# Reshaping a minibinder against a DUF2089 protein

Our target was a DUF2089 domain-containing protein from a Chloroflexota bacterium: MHPLPSQCPICGGEVVVTQINCRDCNTTIDGQFSSRTFSQLTPKQMDFVETFVRLEGKITHMEKELGYSYPTIRKLLHDVIRALGYEPGGDDTSELSEKERQKILTDLDEGAISYEDAMKLLKDEEK

We started from this 63-residue minibinder: SSSSSSSSDAALRARFESVYGEVLRDYNDFLDNRDDSDDDDEIEELYPDMIRLLRIIISILSS

Predicted complex (target, then binder):
Amino acid sequence: MHPLPSQCPICGGEVVVTQINCRDCNTTIDGQFSSRTFSQLTPKQMDFVETFVRLEGKITHMEKELGYSYPTIRKLLHDVIRALGYEPGGDDTSELSEKERQKILTDLDEGAISYEDAMKLLKDEEK
Amino acid sequence: SSSSSSSSDAALRARFESVYGEVLRDYNDFLDNRDDSDDDDEIEELYPDMIRLLRIIISILSS
């Protein structure tokens, strides 16, 4: 089994997966799937991400569900981040932090979080 | 299909954005209510890594 190309070999455009097939049950699933997000992850890493989303990032629930210790969960997070082509553990004030700030303000405006919660996240001062 | 017939990418992004908001809320609550116990250090370090992962995935799905 060979890896999916990330760029069109003819024009260099982004490759999108439109069909997948399960080798165990021969089910074919049609749609639009990003080759960068899922094709890079091992089945273990995909299961971890799905569990993480299903449990809404509740660390204690993930520990109980997966049976992993906290250091193991952290290692898995780092492995997934690297598999996506990024570096883990960066605590810097980059443009990504600016996008995060905008997201917090949008959530506050829509009523998804309280005013005090948004203020704490935006201040990010030493404690 | 079901009520999410507009786009599967939009539904997936919304799911990750919902989890992102929950993780941010949980992190803030953890910082306010953490004890002086030594095991809190391991839990505290997980939150930045979870936030980093979610920001990456949402960015990919938004581009």
């Amino acid at each position: 089994m060979h890896p999916l190309p990330s760029q069109c070999p003819i024009c260099g455009g982004e490759v999108v997966v439109t069909q997948i097939n399960c080798r165990d049950c021969n089910t074919t699933i049609d749609g639009q799937f990003s080759s960068r997000t899922f094709s890079q992850l091992t089945p273990k890493q995909m299961d971890f991400v799905e569990t993480f989303v299903r449990l809404e990032g509740k660390i204690t629930h993930m520990e109980k569900e997966l049976g992993y210790s906290y250091p193991t969960i952290r290692k898995l997070l780092h492995d997934v981040i690297r598999a996506l082509g990024y570096e883990p553990g960066g605590d810097d004030t980059s443009e990504l932090s600016e996008k995060e700030r905008q997201k917090i303000l949008t959530d506050l405006d829509e009523g998804a979080i309280s005013y005090e919660d948004a203020m704490k996240l935006l201040k990010d001062e030493e404690k | 299909s079901s009520s999410s017939s507009s786009s599967s990418d939009a539904a997936l992004r919304a799911r990750f954005e919902s989890v992102y908001g929950e993780v941010l809320r949980d992190y803030n609550d953890f910082l306010d209510n953490r004890d002086d116990s030594d095991d809190d250090d391991e839990i505290e370090e997980l939150y930045p890594d979870m936030i980093r992962l979610l920001r990456i995935i949402i960015s990919i799905l938004s581009s």

The site centered on a hydrophobic stretch of the target, including Phe52, Val53, Ile59, Leu77 and Ile81, bordered by Glu56, Lys58, Tyr70 and Arg74. The binder laid two helices across it, the second making most of the contacts.

All structures and effects on binding were computed, not measured. Each mutant was compared with the baseline, the best design up to that point.

## Mutant 1

We begin with valine 19 to isoleucine, aspartate 26 to asparagine, leucine 31 to alanine and leucine 53 to phenylalanine. Binder Leu53 had touched target Val80 and Ile81, and Asp26 had paired with target Lys58.

The mutant scored about level with the baseline, which stayed. The new ring also reached target Val49, Phe52, Leu77 and Leu84, but the lost salt bridge may have offset that packing.

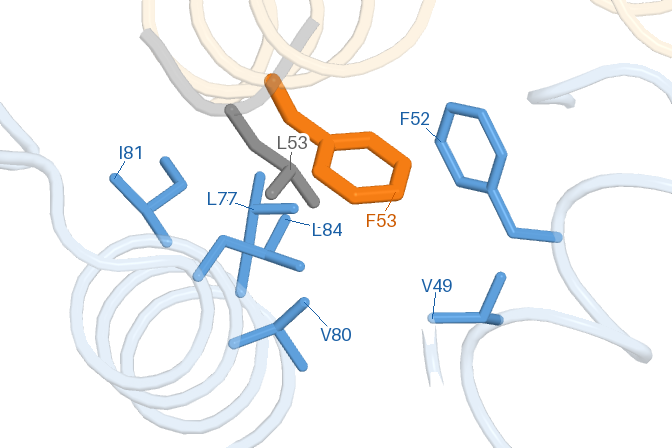
Leucine 53 (gray) to phenylalanine (orange), with target Phe52, Val80 and Ile81 (blue). In every panel, a dashed line is a polar contact in that particular model; some don't hold up in repeat predictions, and the text doesn't count them.

## Mutant 2

Next came leucine 12 to valine, valine 19 to serine, methionine 50 to valine and arginine 55 to serine. Binder Met50 had lain against target Phe52, Ile59 and Leu77, and Arg55 had paired with target Glu100.

This scored below the baseline. Val50 fell short of target Leu77, Ser19 lost target Phe52 and Val53, and the salt bridge vanished. The shorter side chains probably left the interface underfilled.

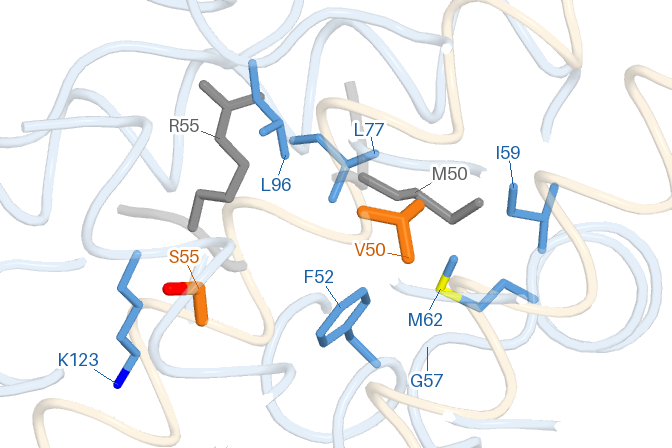
Methionine 50 to valine and arginine 55 to serine, with target Phe52, Ile59 and Leu77.

## Mutant 3

The swaps were serine 2 to proline, serine 8 to glutamate, aspartate 39 to glutamate and arginine 52 to tyrosine. Only Arg52 had held firm contacts, with target Ile81 and the Glu87 backbone.

Scoring above the baseline, this mutant replaced it. Tyr52 kept both contacts, while the longer Glu39 reached target Tyr70, a possible source of the gain.

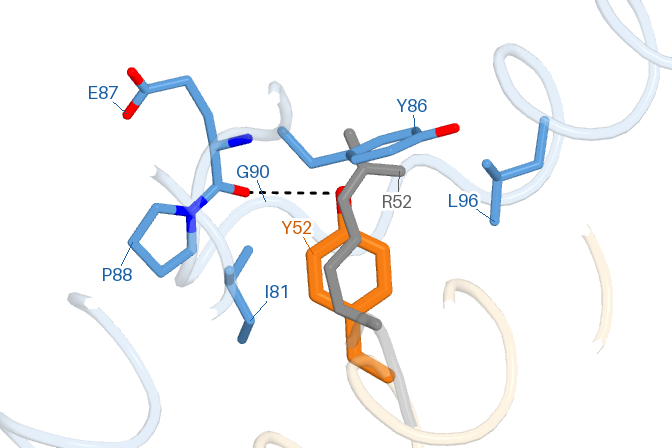
Arginine 52 to tyrosine, with target Ile81 and Glu87.

## Mutant 4

Here we had glutamate 42 to valine, leucine 46 to alanine, isoleucine 57 to valine and serine 63 to threonine. Binder Leu46 had nestled among target Ile59, Tyr70, Ile73 and Arg74.

The result fell below the baseline. Of those partners, Ala46 kept only Tyr70, and the binder shifted. A methyl group was probably too small for that pocket.

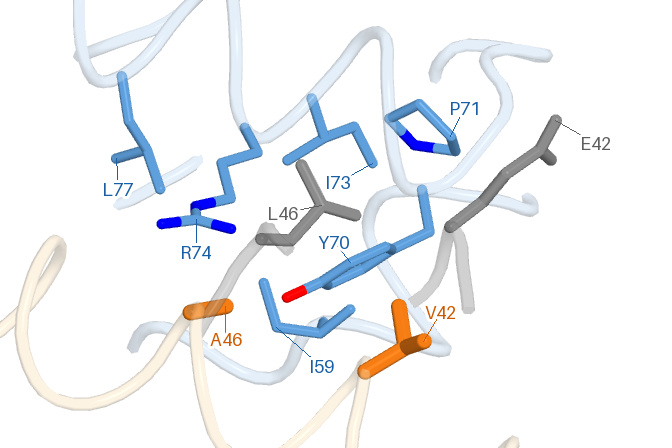
Leucine 46 to alanine and glutamate 42 to valine, with target Ile59, Tyr70 and Pro71.

## Mutant 5

This one combined valine 19 to aspartate, glutamate 22 to histidine, leucine 46 to tryptophan and methionine 50 to tyrosine. Leu46 and Met50 had shared target Ile59, and Val19 had touched target Val53 and Glu56.

It scored far below the baseline, with no reliable placement on the target. The rings may have crowded the core, and the aspartate may have repelled Glu56.

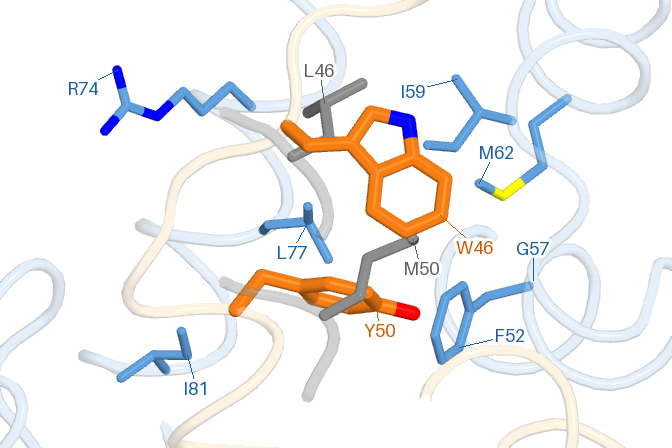
Methionine 50 to tyrosine and leucine 46 to tryptophan, overlaid on the baseline pose with target Ile59 and Leu77.

## Mutant 6

Then came serine 7 to proline, glutamate 22 to alanine, glutamate 42 to methionine and serine 59 to arginine. Binder Glu22 had paired with target Lys58 but sat near the acidic Glu56; binder Glu42 had touched target Pro71.

This scored above the baseline, and all four swaps were carried forward. Met42 lay against target Tyr70 and Pro71, and Arg59 grazed target Tyr86. Added hydrophobic packing and relief of repulsion at position 22 may both have helped.

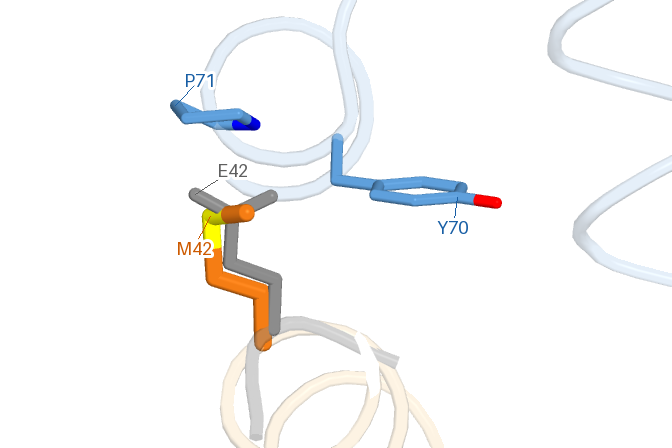
Glutamate 42 to methionine, with target Tyr70 and Pro71, the old binder overlaid on the new pose.

## Mutant 7

The swaps were leucine 12 to phenylalanine, leucine 46 to isoleucine, isoleucine 56 to leucine and isoleucine 57 to tyrosine. Leu46 had filled its pocket, Ile56 had met target Ile81, Leu84 and Tyr86, and Ile57 had met target Phe38.

The mutant landed far below the baseline and could not be placed confidently. Altered branching or added bulk may have spoiled the fit.

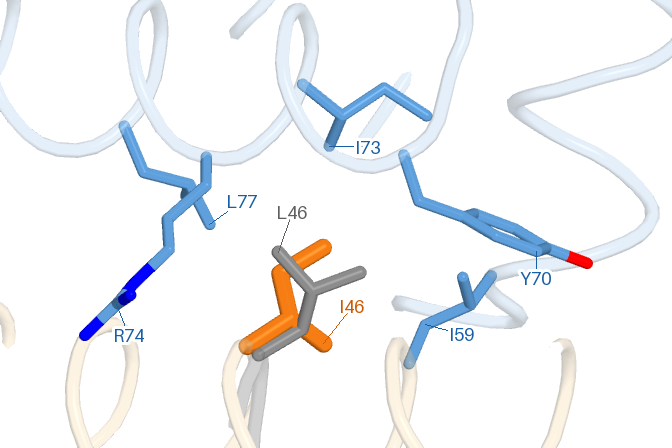
Leucine 46 to isoleucine, overlaid on the baseline pose with target Ile59 and Ile73.

## Mutant 8

Next were aspartate 9 to asparagine, valine 23 to leucine, arginine 59 to methionine and isoleucine 60 to phenylalanine. Binder Ile60 had rested on target Leu84.

Together they scored far below the baseline. Phe60 added target Tyr86, but binder Ile43 and Tyr47 left target Ile59. Bulk at one end perhaps levered the helix away at the other.

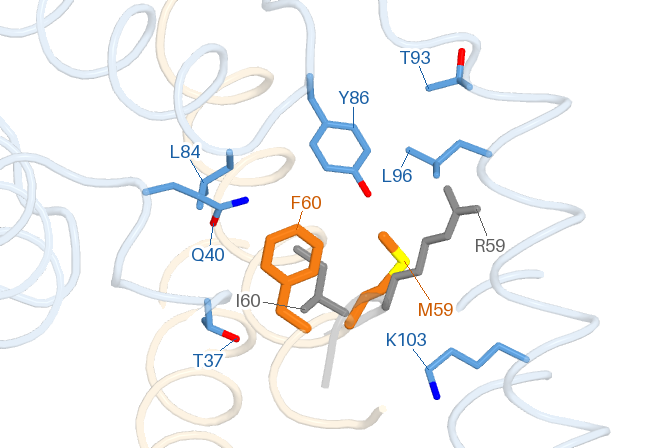
Isoleucine 60 to phenylalanine and arginine 59 to methionine, with target Leu84 and Tyr86.

## Mutant 9

This one carried methionine 42 to lysine, leucine 54 to tyrosine, arginine 55 to phenylalanine and leucine 61 to glutamine. Their target partners had included Tyr70, Phe52, Glu100 and Phe38, respectively.

It scored far below the baseline. Without a trustworthy pose, the contacts could not tell us why.

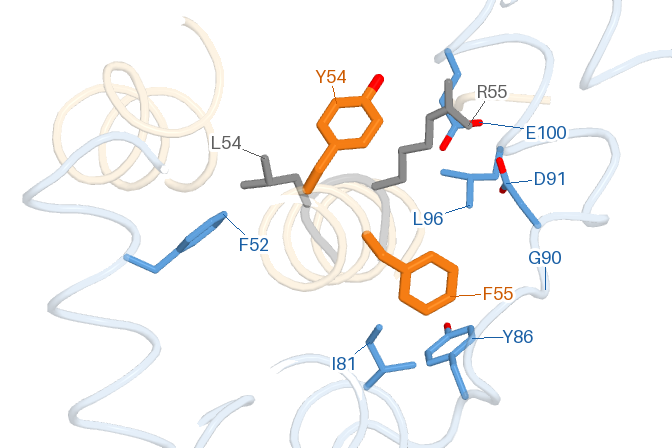
Arginine 55 to phenylalanine and leucine 54 to tyrosine, overlaid on the baseline pose with target Phe52 and Glu100.

## Mutant 10

Here we had leucine 12 to asparagine, arginine 15 to leucine, phenylalanine 16 to leucine and leucine 46 to tyrosine. Arg15 and Phe16 had covered target Val53, while Leu46 had occupied its pocket.

The baseline scored far above this mutant. Tyr46 hydrogen-bonded to the target Gly57 backbone but lost Ile73 and Arg74, and Leu15 made no lasting contact. The new bond apparently could not repay the lost packing.

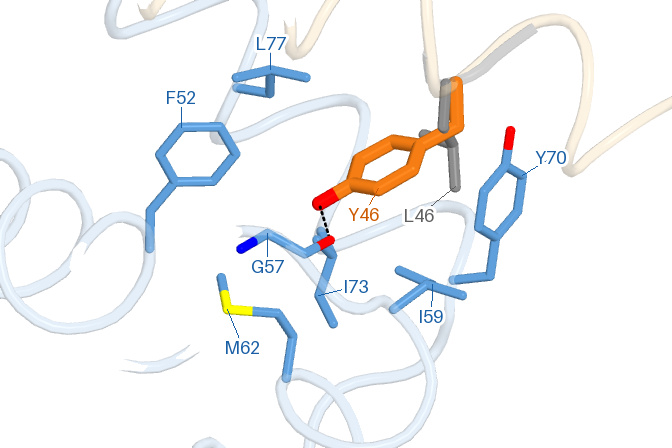
Leucine 46 to tyrosine, with target Gly57 and Ile59, the old binder overlaid on the new pose.

## Mutant 11

Then came serine 6 to tyrosine, leucine 24 to phenylalanine, leucine 46 to lysine and leucine 53 to alanine. Leu46 had touched target Ile59 and Ile73, and Leu53 target Val80 and Ile81.

This fell far below the baseline, its pose uncertain. Burying a charge while trimming a hydrophobic side chain was probably costly.

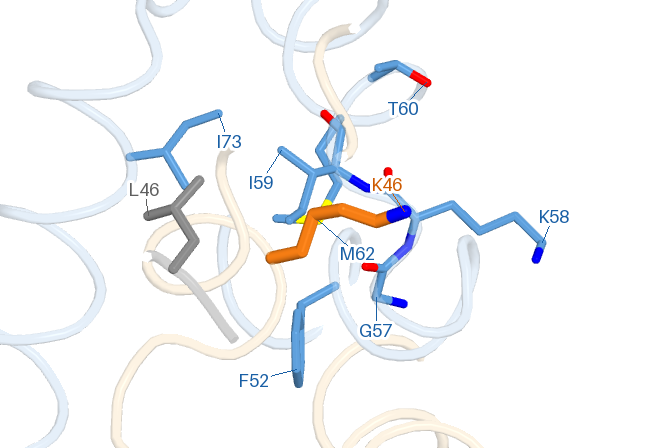
Leucine 46 to lysine, overlaid on the baseline pose with target Ile59 and Ile73.

## Mutant 12

The swaps were glutamate 17 to serine, methionine 42 to arginine, glutamate 45 to aspartate and methionine 50 to glutamine. Glu45 had paired with target Arg74, and Met50 had reached target Leu77.

They scored far below the baseline. Asp45 merely brushed Arg74, and Gln50 lost Leu77, suggesting that reach mattered at 45 and hydrophobicity at 50.

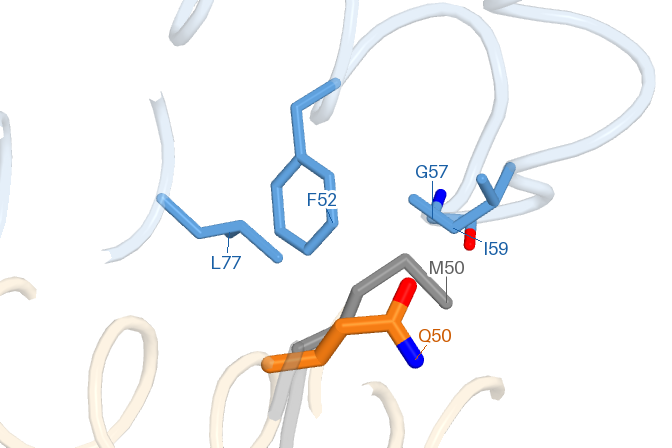
Methionine 50 to glutamine, with target Phe52, Ile59 and Leu77.

## Mutant 13

Next were leucine 24 to arginine, glutamate 45 to aspartate, arginine 59 to tyrosine and leucine 61 to phenylalanine. Glu45 had lain along target Arg74, and Leu61 against target Phe38.

The outcome was far below the baseline. Asp45 kept the salt bridge this time, though not the packing. The shifted binder reached target Asp109, Tyr115 and Met119 but left Phe38, apparently a poor trade.

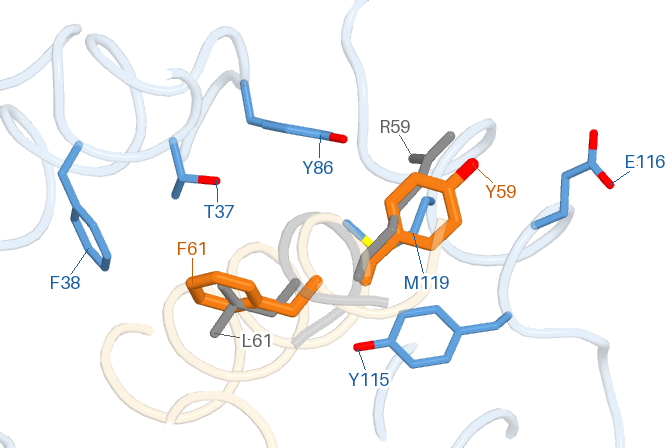
Arginine 59 to tyrosine and leucine 61 to phenylalanine, with target Phe38 and Tyr115, the old binder overlaid on the new pose.

## Mutant 14

This one combined arginine 13 to alanine, tyrosine 52 to arginine, leucine 54 to asparagine and isoleucine 60 to leucine. Tyr52 had contacted target Ile81, Glu87 and Pro88, and Leu54 target Phe52.

It roughly tied with the baseline and was not kept. Arg52 held the Glu87 backbone bond, Asn54 still met Phe52, and Leu60 added target Thr37 and Tyr86. Tyrosine thus seemed dispensable at 52.

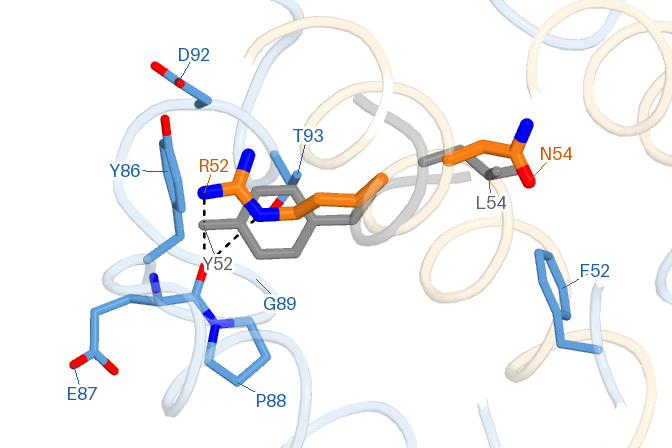
Tyrosine 52 to arginine and leucine 54 to asparagine, with target Phe52 and Glu87.

## Mutant 15

Here we had alanine 22 to lysine, leucine 31 to tyrosine, tyrosine 47 to serine and leucine 54 to isoleucine. Tyr47 had covered target Ile59, and Leu54 target Phe52.

This scored far below the baseline, with no dependable pose. Losing the ring over Ile59 was one possible cause.

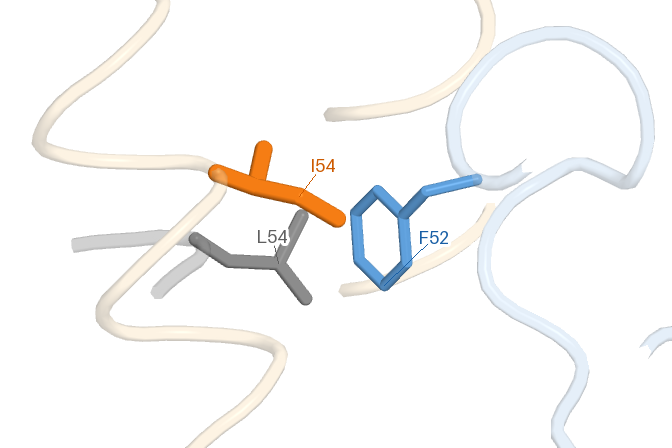
Leucine 54 to isoleucine, with target Phe52.

## Mutant 16

Then came glutamate 17 to arginine, valine 19 to glutamine, asparagine 28 to methionine and arginine 55 to tyrosine. Val19 had leaned on target Val53, and Arg55 on target Glu100.

The mutant finished far below the baseline, its placement unresolved. Glutamine perhaps suited the nonpolar Val53 poorly, and tyrosine offered Glu100 no opposite charge.

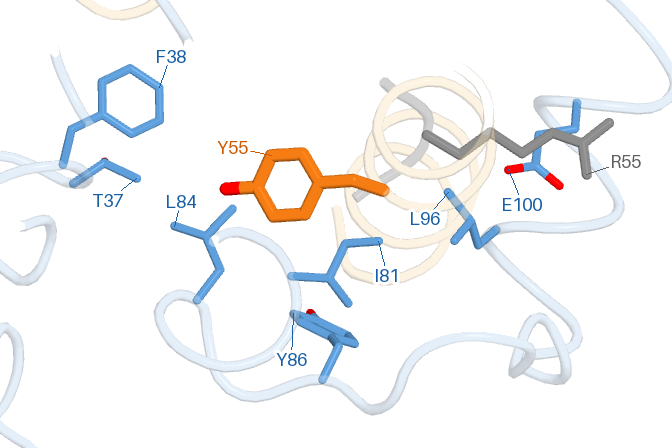
Arginine 55 to tyrosine, overlaid on the baseline pose with target Leu96 and Glu100.

## Mutant 17

The swaps were glutamate 17 to glutamine, tyrosine 20 to histidine, aspartate 49 to leucine and arginine 59 to tyrosine. Asp49 had formed a salt bridge with target Arg74 and a hydrogen bond with target His78.

They scored far below the baseline, and no convincing complex emerged. Leucine could make neither polar interaction, which probably contributed.

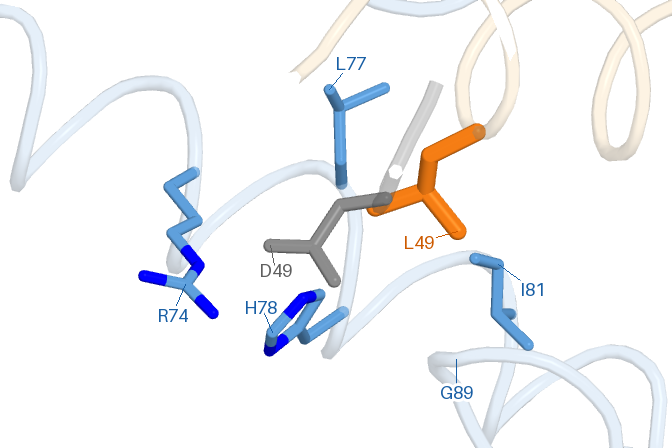
Aspartate 49 to leucine, with target Arg74 and His78.

## Mutant 18

Next were serine 6 to aspartate, glutamate 17 to histidine, aspartate 26 to arginine and isoleucine 60 to methionine. Asp26 had paired with target Lys58, and Ile60 had touched target Leu84.

This came in far below the baseline. Arg26 bonded to the target backbone at Glu56 and Gly57, and Met60 added target Thr37. But Phe16 left target Val49 and Glu39 left target Tyr70, so the shifted pose may have cost more than it gained.

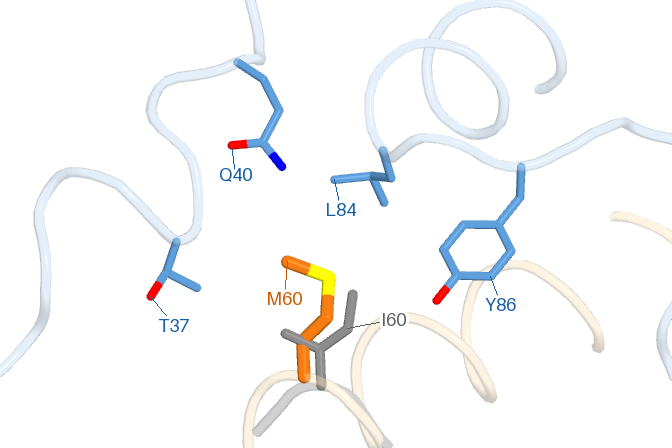
Isoleucine 60 to methionine, with target Thr37 and Leu84.

## Mutant 19

This one carried valine 19 to phenylalanine, valine 23 to leucine, methionine 42 to leucine and leucine 53 to tryptophan. Val19 had met target Val53, and Leu53 target Val80 and Ile81.

It scored far below the baseline and lacked a reliable pose. Isoleucine at 19 and phenylalanine at 53 had been tolerated, so these larger groups may have exceeded the room available.

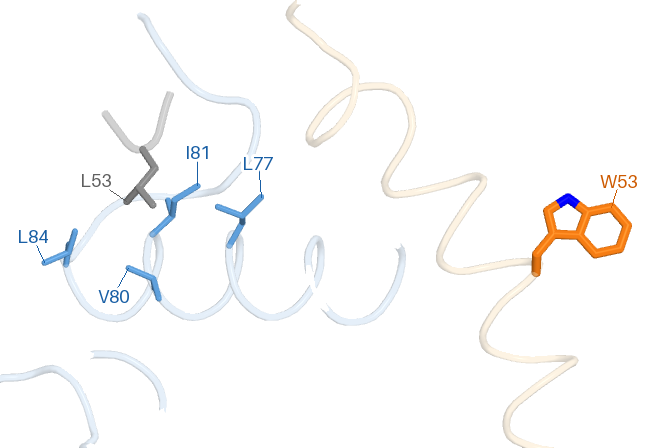
Leucine 53 to tryptophan, overlaid on the baseline pose with target Val80 and Ile81.

## What this target wanted

The best design was mutant 6, which included the swaps of mutant 3 and scored far above the start in predicted binding: SPSSSSPEDAALRARFESVYGAVLRDYNDFLDNRDDSDEDDMIEELYPDMIYLLRIIIRILSS

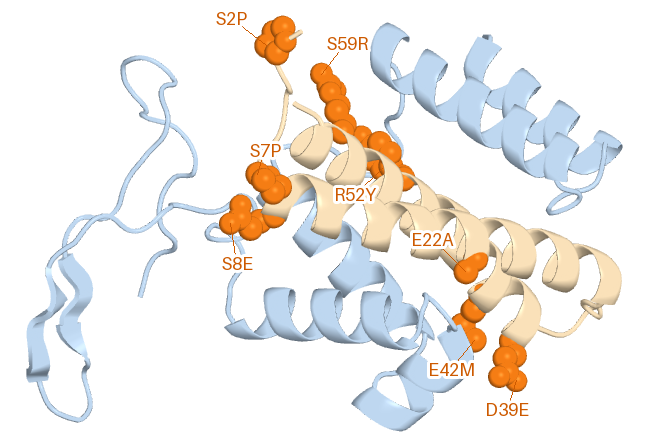
The final complex, target pale blue and binder pale orange, with side chains changed from the start as orange spheres.

Because swaps always came in groups, lessons about single positions remained inferences. The predictions favored a closely fitted hydrophobic core on the binder's second helix: Leu46 between target Ile59 and Ile73, Met50 spanning target Phe52 and Leu77, and leucine or perhaps phenylalanine at 53. On the first helix, they favored valine or isoleucine at 19, alongside Phe16.

Around that core, they favored binder Glu39 and Met42 against target Tyr70, Tyr47 over target Ile59, the acidic Glu45 and Asp49 facing target Arg74, Arg55 near target Glu100, and alanine at 22 beside target Glu56. Position 52 accepted either tyrosine or arginine.

They disfavored every tested replacement of binder Leu46 or Met50, shortening Glu45, reversing the charge at 26, and adding large rings at 19, 54, 57 or 60. New contacts at the edges seldom paid off in the predictions when established packing was lost.